The target was a T9SS type A sorting domain-containing protein from a candidate division TA06 bacterium.

Target sequence: MGQNAPNPFKQLTTINYQLPQAGQVSLKIYNIAGQAVRTLVDEDKKVGSYEVVWDGKDESGQAVATGVYLYQIKAGKQGDIKKMIMLK

Starting antibody Fv, numbered sequentially along each chain (H: for heavy, L: for light, no prefix for the target): VH: QVQLQQSGAELVRPGTSVKISCKASGYPLGKLLIGWVKQRPGHGLEWIGDIMALLGYINYNEKFKGKATLTADTSSSTAYMQLSSLTSEDSAVYFCATTYGGTTYWGQGTTLTVSS VL: DIQMTQSSSSFSVSLGDRTTITCKASEDVYNLLAWFQQKPGNAPRLLISGGNKLGTGVPSRFSGSGSGKDYTLSITSLQTEDVATYYCQQVAGDTVTFGGGTKLEIK

A model of the two together, with the target as the first chain:
Amino acid sequence: MGQNAPNPFKQLTTINYQLPQAGQVSLKIYNIAGQAVRTLVDEDKKVGSYEVVWDGKDESGQAVATGVYLYQIKAGKQGDIKKMIMLK
Amino acid sequence: QVQLQQSGAELVRPGTSVKISCKASGYPLGKLLIGWVKQRPGHGLEWIGDIMALLGYINYNEKFKGKATLTADTSSSTAYMQLSSLTSEDSAVYFCATTYGGTTYWGQGTTLTVSS
Amino acid sequence: DIQMTQSSSSFSVSLGDRTTITCKASEDVYNLLAWFQQKPGNAPRLLISGGNKLGTGVPSRFSGSGSGKDYTLSITSLQTEDVATYYCQQVAGDTVTFGGGTKLEIK
């Protein structure tokens, strides 16, 4: 999984990831209190390269606070986690 | 309210290792982003790294890679920092800290003295 | 790494006066900057987060301002309990860094 771009971001950021084997993918955004604020991917996917956009909004559609967020991908036994910076 | 309780002072010889603990209460340890900070007299504060065990997130200051190892045991609500190959430069006060609920909670500090 | 510079290592201030402590970043930190107070023998205490947000339980005589690379901590009506060392911290970079500290003394 690549670093989100742009980072920092104000409105939209793009996360790229590659799936070398078909399977269930979960991609979630967490705040620094370990709370999931958004699920961007939660579905079965085929082998391929993917692009997902985050608009800086939580599950209720409200903009999250300015700050540090963590994003984690899980795909079978594989996973990755990176830090991103949201600006308002 | 979060509380962080650190292990006691350590007096150790050069070339050995030490493991400092930081027990969290008031919130699940694994959900906290636990940071570690070094303070030597006259050198201010240095960030060593941080860990969030829930997500398997660990990030190190490059200066401390190979020196410090951060781990956590969620079943005992305790974060750990191991310092290896100790020298006199490692003599310092070490803090764990986390930001939660609009403030930063700090452990009380652990004094490490490395003496021959 | 983002370097944080506090140009004054120490200075003396009279009781009741207003004072400012400055912090300069080597690159933009986007207000992802905190101020901490530390007294000898104690852990640091959060004063300001997000560049200008007063921490829980912190007296309103403390305030933060700035943007980009340049930030200030202001203390109005200085009191004896404000004698301490003050550190800025940025969390915008991959490596968290602190300023070198500014020690505040009473004249």

Every structure and binding outcome here came from computation, not from experiment.

## Step 1: H:Leu55→Ile

The binder was altered by H:Leu55→Ile, and its predicted grip on the target tightened. In CDR-H2, the leucine had rested against Tyr30, Leu70 and Ile81, a hydrophobic patch on the target's strands, while its backbone hydrogen-bonded to Gln72. Isoleucine kept all of this and also leaned on Gln72. Branching closer to the backbone may have given it a snugger fit. This variant became the current lead.

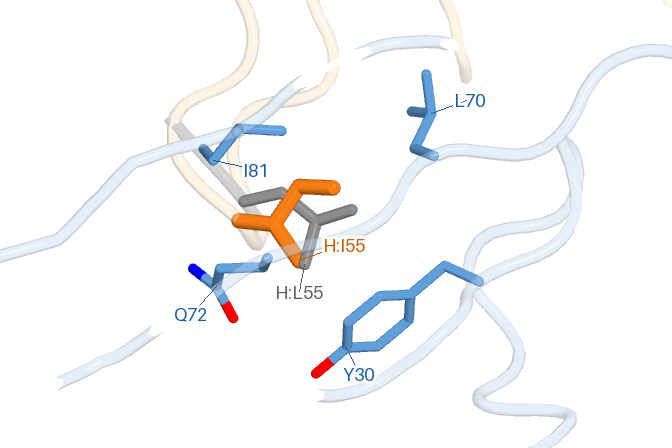
H:Leu55→Ile beside Tyr30, Leu70, Gln72 and Ile81, with the old side chain in gray, the new one in orange and target residues in blue. Each close-up shows one of several predicted models, with close polar atoms joined by dashes; the text counts only contacts that most of the models share.

## Step 2: H:Ile55→Tyr

H:Ile55→Tyr made the binder much less sticky in the model. Tyrosine kept the Tyr30 contact and the backbone bond to Gln72, but left Leu70 and Ile81 for Gly34, hydrogen-bonding to its backbone. Neighboring H:Leu54 lost its own contact with Gly34. The ring was probably too bulky for the spot isoleucine had filled, and the lead stood.

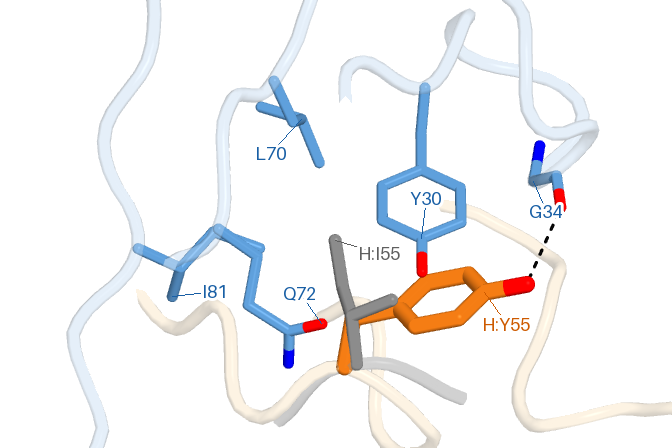
H:Ile55→Tyr with target residues Tyr30, Gly34, Leu70, Gln72 and Ile81.

## Step 3: H:Thr99→Glu and L:Ala92→Thr

Next came H:Thr99→Glu with L:Ala92→Thr, giving a tighter predicted binder than the current lead. In CDR-H3, glutamate lay against Ile32 just as threonine had. In CDR-L3, the new threonine grazed Pro8 as well as Ile85, where alanine had grazed only Ile85. Next door, L:Val91 settled onto Val68, adding a hydrophobic contact that may explain the gain. Neither mutation could be credited alone, and both were carried forward.

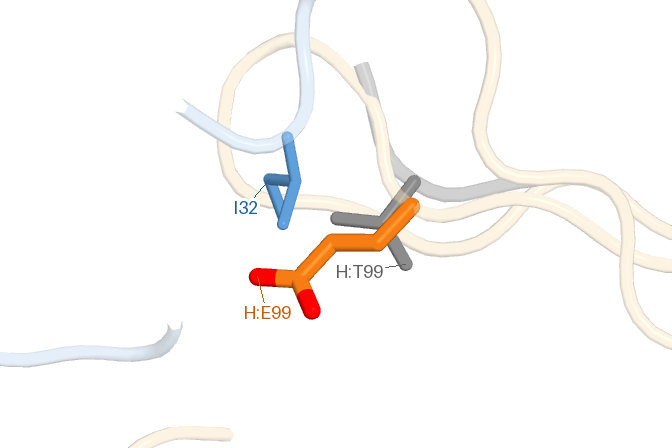
H:Thr99→Glu next to the target's Ile32.

## Step 4: L:Val91→Tyr and L:Thr92→Ala

With L:Val91→Tyr and L:Thr92→Ala, predicted affinity sank below the current lead's. Valine had sat against Val68 and hydrogen-bonded to Lys83 through its backbone. Tyrosine lost that bond and only skimmed Val68 and Ile85, while alanine gave up the faint touch on Pro8. The larger ring seemed to sit poorly here, though either mutation could have contributed. Neither was kept.

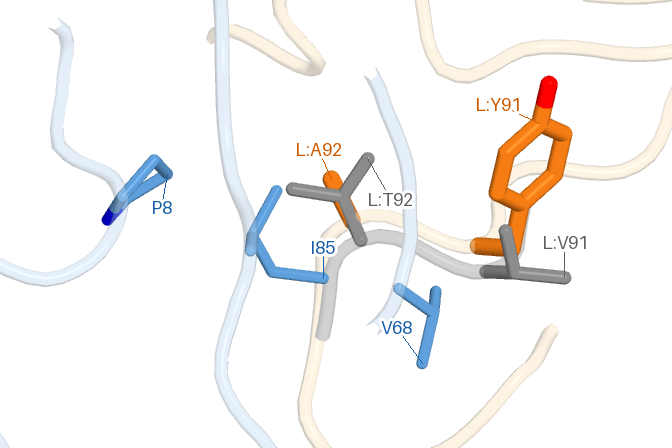
The L:Val91→Tyr and L:Thr92→Ala pair with Pro8, Val68 and Ile85.

## Step 5: H:Leu33→Pro and L:Tyr30→Asn

The computed outcome for H:Leu33→Pro with L:Tyr30→Asn was a large loss against the current lead. H:Leu33, in CDR-H1, had only brushed Ile32, whereas L:Tyr30, in CDR-L1, had lain against Pro8 and Leu87. The variant could not be placed reliably on the target, so its contacts were unknown. Proline may have distorted its loop, or the small, polar asparagine may have left those nonpolar target residues uncovered.

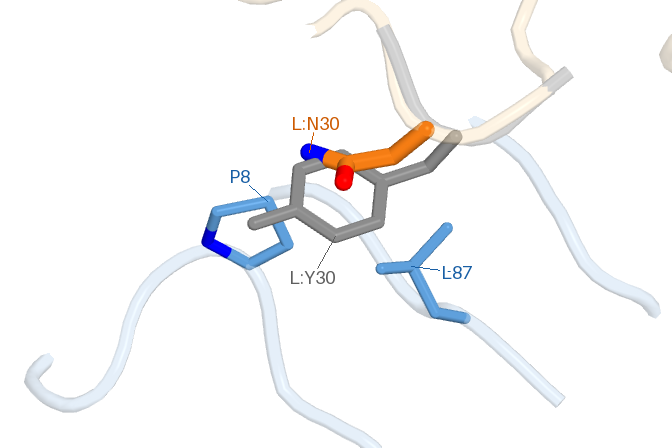
L:Tyr30→Asn near the target's Pro8 and Leu87.

## Step 6: H:Leu33→Ile and L:Tyr30→Leu

The variant with H:Leu33→Ile and L:Tyr30→Leu showed a large loss in predicted affinity. Again, no trustworthy binding arrangement emerged, even though both replacements were hydrophobic. One reading was that Pro8 and Leu87 needed the broad face of an aromatic ring. However, H:Leu33 changed in both this step and the previous one, so it could also have been responsible.

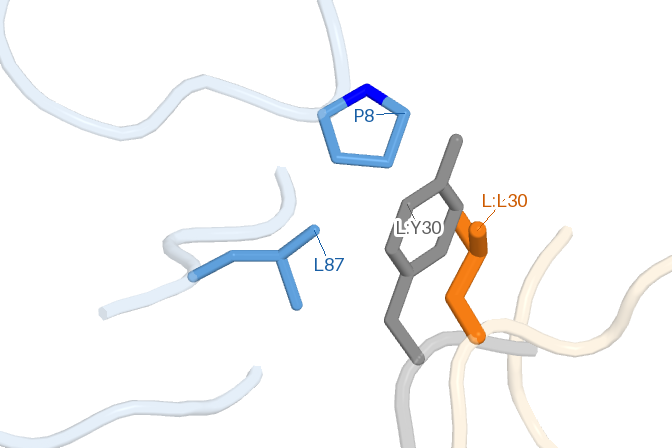
L:Tyr30→Leu near the target's Pro8 and Leu87.

## Step 7: L:Gly93→Glu

Introducing L:Gly93→Glu loosened the modelled grip. Glycine's backbone had hydrogen-bonded to Lys83, but glutamate hardly reached that lysine despite its opposite charge. L:Val91 also lost its hold on Val68 and Lys83. A new salt bridge from H:Asp50 to Lys83 and a contact between L:Leu32 and Leu87 did not make up the difference. Glycine may have allowed a CDR-L3 shape that a side chain disturbed.

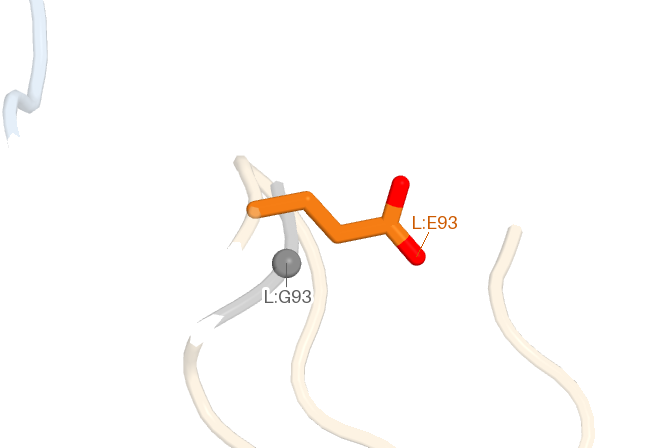
L:Gly93→Glu, with no target residue close enough to be drawn.

## Step 8: H:Tyr57→Leu

H:Tyr57→Leu left the binder far less sticky, according to the prediction. This CDR-H2 tyrosine had covered Leu70 and Ile81 alongside H:Ile55. With leucine in its place, the model found no dependable way to seat the antibody. Hydrophobicity alone seemed insufficient, perhaps because leucine lacked the ring's reach and flat surface.

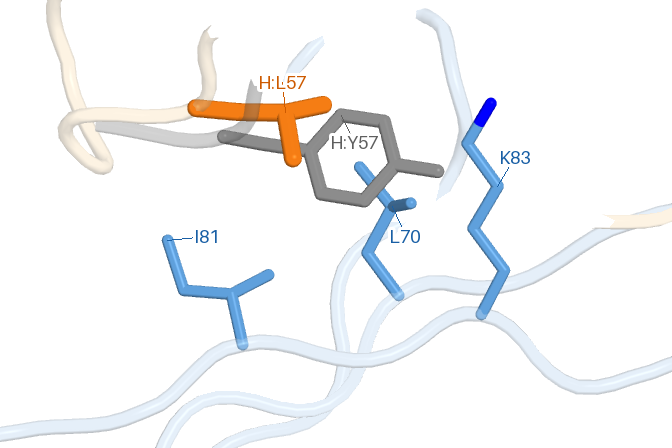
H:Tyr57→Leu with target residues Leu70, Ile81 and Lys83.

## Step 9: H:Leu54→Gln and H:Glu99→Leu

Pairing H:Leu54→Gln with H:Glu99→Leu produced a looser predicted binder than the current lead. At H:54, in CDR-H2, glutamine traded leucine's packing against Gly34 for a hydrogen bond to its backbone. At H:99, leucine still met Ile32. Elsewhere, H:Tyr27 and H:Tyr100 no longer pressed against Ala33, and L:Val91 slipped off Val68. Those wider losses probably outweighed the new bond, but could not be traced to either mutation.

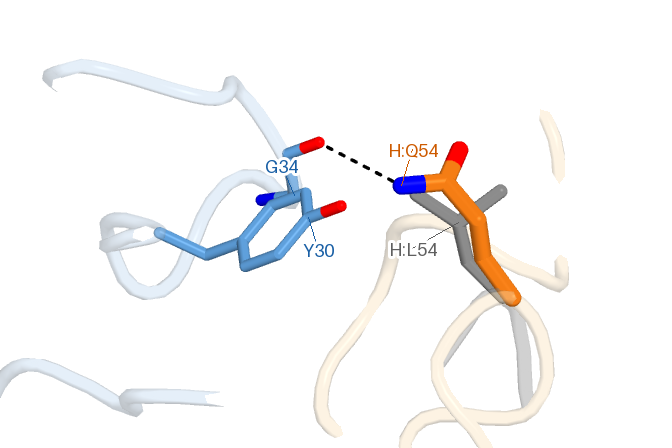
H:Leu54→Gln beside the target's Tyr30 and Gly34.

## Step 10: L:Leu32→Gln

The L:Leu32→Gln variant's computed affinity fell far below the current lead's. Like leucine, glutamine lay against Ile85 from CDR-L1, but L:Val91 lost both its Val68 contact and its bond to Lys83. A polar amide was probably a poor partner for Ile85, and it may have unsettled the adjacent CDR-L3 as well.

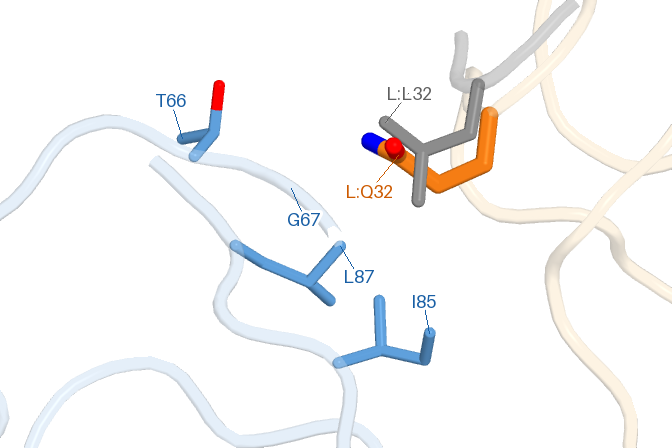
L:Leu32→Gln with target residues Thr66, Gly67, Ile85 and Leu87.

## Step 11: L:Leu32→Tyr

For L:Leu32→Tyr, the predicted result was a heavy loss. Tyrosine kept the Ile85 contact, reached Gly67 and Leu87, and hydrogen-bonded to the backbones of Gly67 and Met86. H:Asp50 formed a salt bridge with Lys83, and H:Tyr57 met Lys82 and Lys83. Yet L:Val91 again let go of Val68 and Lys83, and H:Tyr100 left Ala33. The ring may have won its contacts by shifting the antibody out of a better fit.

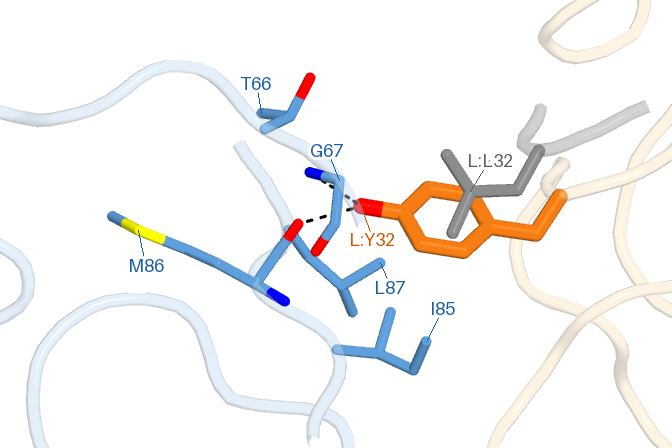
L:Leu32→Tyr with target residues Thr66, Gly67, Ile85, Met86 and Leu87.

## Step 12: H:Ile55→Leu and L:Thr92→Ala

Two reversions, H:Ile55→Leu and L:Thr92→Ala, weakened predicted binding. This time leucine made the same contacts as isoleucine, Gln72 included, so that contact alone was unlikely to explain step 1. Alanine no longer grazed Pro8, and L:Val91 lost its contacts with Val68 and Lys83. This hinted that L:Thr92 helped position its neighbor, although the two reversions could not be separated.

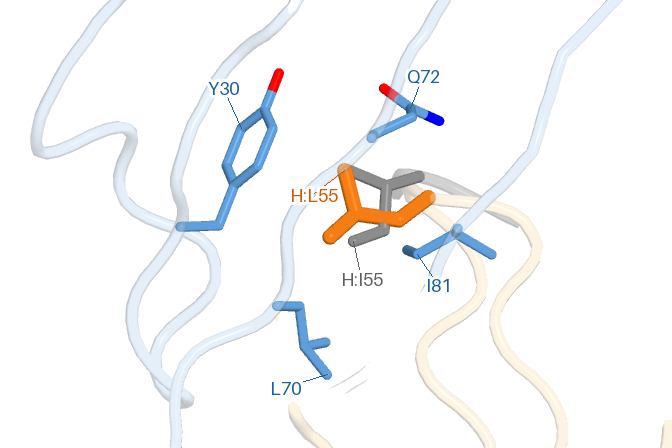
H:Ile55→Leu beside Tyr30, Leu70, Gln72 and Ile81.

## Step 13: H:Tyr57→Phe and L:Gly93→Ala

Changing H:Tyr57→Phe and L:Gly93→Ala together slackened the modelled grip. Phenylalanine preserved the contacts with Leu70 and Ile81, consistent with a need for a ring there. Alanine lost glycine's backbone bond to Lys83, and L:Val91 came away from Val68 and Lys83. The resemblance to step 7 pointed toward L:93, though the missing tyrosine hydroxyl might also have mattered.

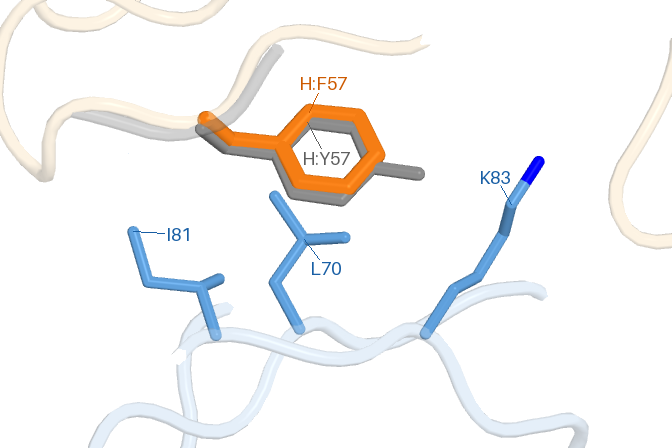
H:Tyr57→Phe with target residues Leu70, Ile81 and Lys83.

## Step 14: H:Ile55→Ala

H:Ile55→Ala rendered the binder much less sticky in the prediction, and the modelled complex was too uncertain to read contacts from. A methyl group presumably could not span Tyr30, Leu70 and Ile81 as isoleucine had. Together with the tyrosine result, this suggested that the site suited a medium-sized aliphatic side chain.

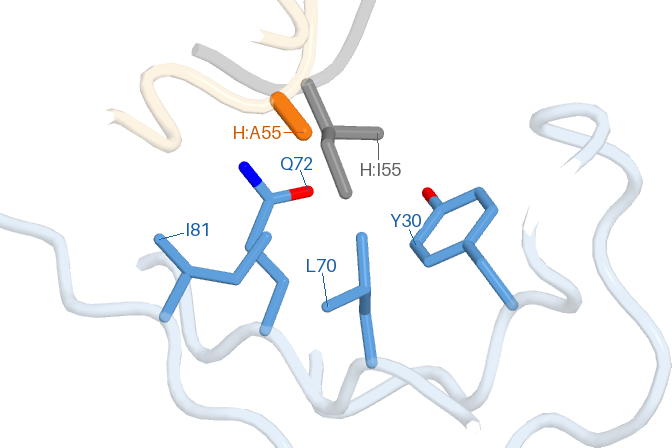
H:Ile55→Ala beside Tyr30, Leu70, Gln72 and Ile81.

## Step 15: L:Val91→Tyr

Evaluated on its own, L:Val91→Tyr gave a far looser predicted binder than the current lead. Tyrosine only skimmed Val68 and lost valine's backbone bond to Lys83, which instead met H:Asp50 in a salt bridge and touched H:Tyr57. The ring was therefore harmful by itself, probably through crowding. The milder loss in step 4 suggested that alanine at L:92 had partly accommodated it.

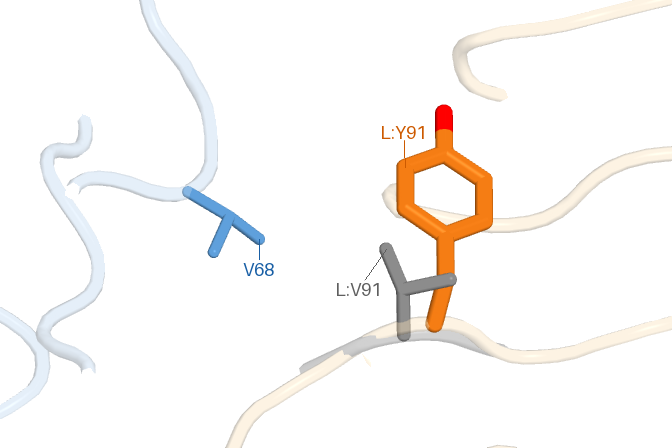
L:Val91→Tyr next to the target's Val68.

## Step 16: H:Lys31→Asn and H:Tyr100→Ile

With H:Lys31→Asn and H:Tyr100→Ile, computed affinity dropped below the current lead's. In CDR-H1, asparagine kept lysine's packing and backbone-to-backbone bond with Gly34, and added a side-chain bond to that residue's backbone. In CDR-H3, isoleucine still lay against Ala33, while H:Leu33 moved closer onto Ile32. These contacts did not explain the loss, and neither mutation was kept.

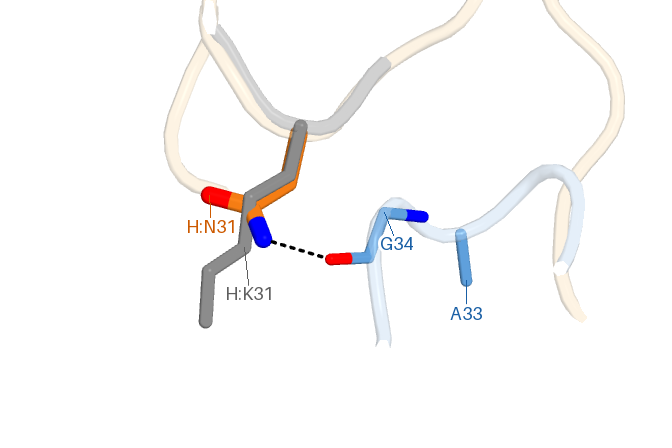
H:Lys31→Asn beside the target's Ala33 and Gly34.

## What this target wants

The best design was the lead from step 3, carrying H:Leu55→Ile, H:Thr99→Glu and L:Ala92→Thr. It was predicted to bind far better than the starting antibody, with a confidently modelled interface.

Final sequence: VH: QVQLQQSGAELVRPGTSVKISCKASGYPLGKLLIGWVKQRPGHGLEWIGDIMALIGYINYNEKFKGKATLTADTSSSTAYMQLSSLTSEDSAVYFCATEYGGTTYWGQGTTLTVSS VL: DIQMTQSSSSFSVSLGDRTTITCKASEDVYNLLAWFQQKPGNAPRLLISGGNKLGTGVPSRFSGSGSGKDYTLSITSLQTEDVATYYCQQVTGDTVTFGGGTKLEIK

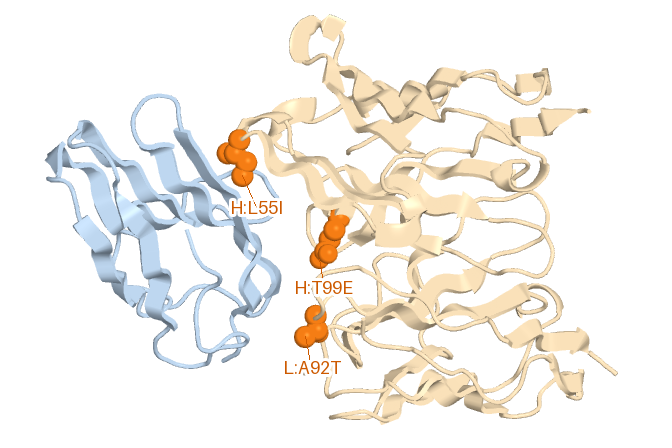
The whole final complex, with the target in pale blue, the binder in pale orange and side chains that differ from the start as orange spheres.

On the hydrophobic patch of Tyr30, Leu70 and Ile81, the predictions favored a medium-sized aliphatic residue at H:55, with isoleucine the best tried, and an aromatic ring at H:57. The target's Ile32–Gly34 loop was held by H:Tyr27, H:Lys31, H:Met52, H:Leu54, H:Glu99 and H:Tyr100, through packing and hydrogen bonds to its backbone. None of these was changed in isolation, so their individual requirements remained uncertain.

In the light chain, the predictions favored leucine at L:32 against Ile85, compact valine at L:91 against Val68, and glycine at L:93, with the backbones of the last two bonding to Lys83. More tentatively, they favored threonine at L:92 and tyrosine at L:30, over Pro8 and Leu87.

They disfavored tyrosine at H:55, L:32 or L:91, shrinking H:55 or H:57, a polar amide at L:32, and a side chain at L:93. Extra hydrogen bonds or a salt bridge to Lys83 did not rescue variants that lost existing contacts, so the predictions favored preserving the hydrophobic fit and the backbone bonds first.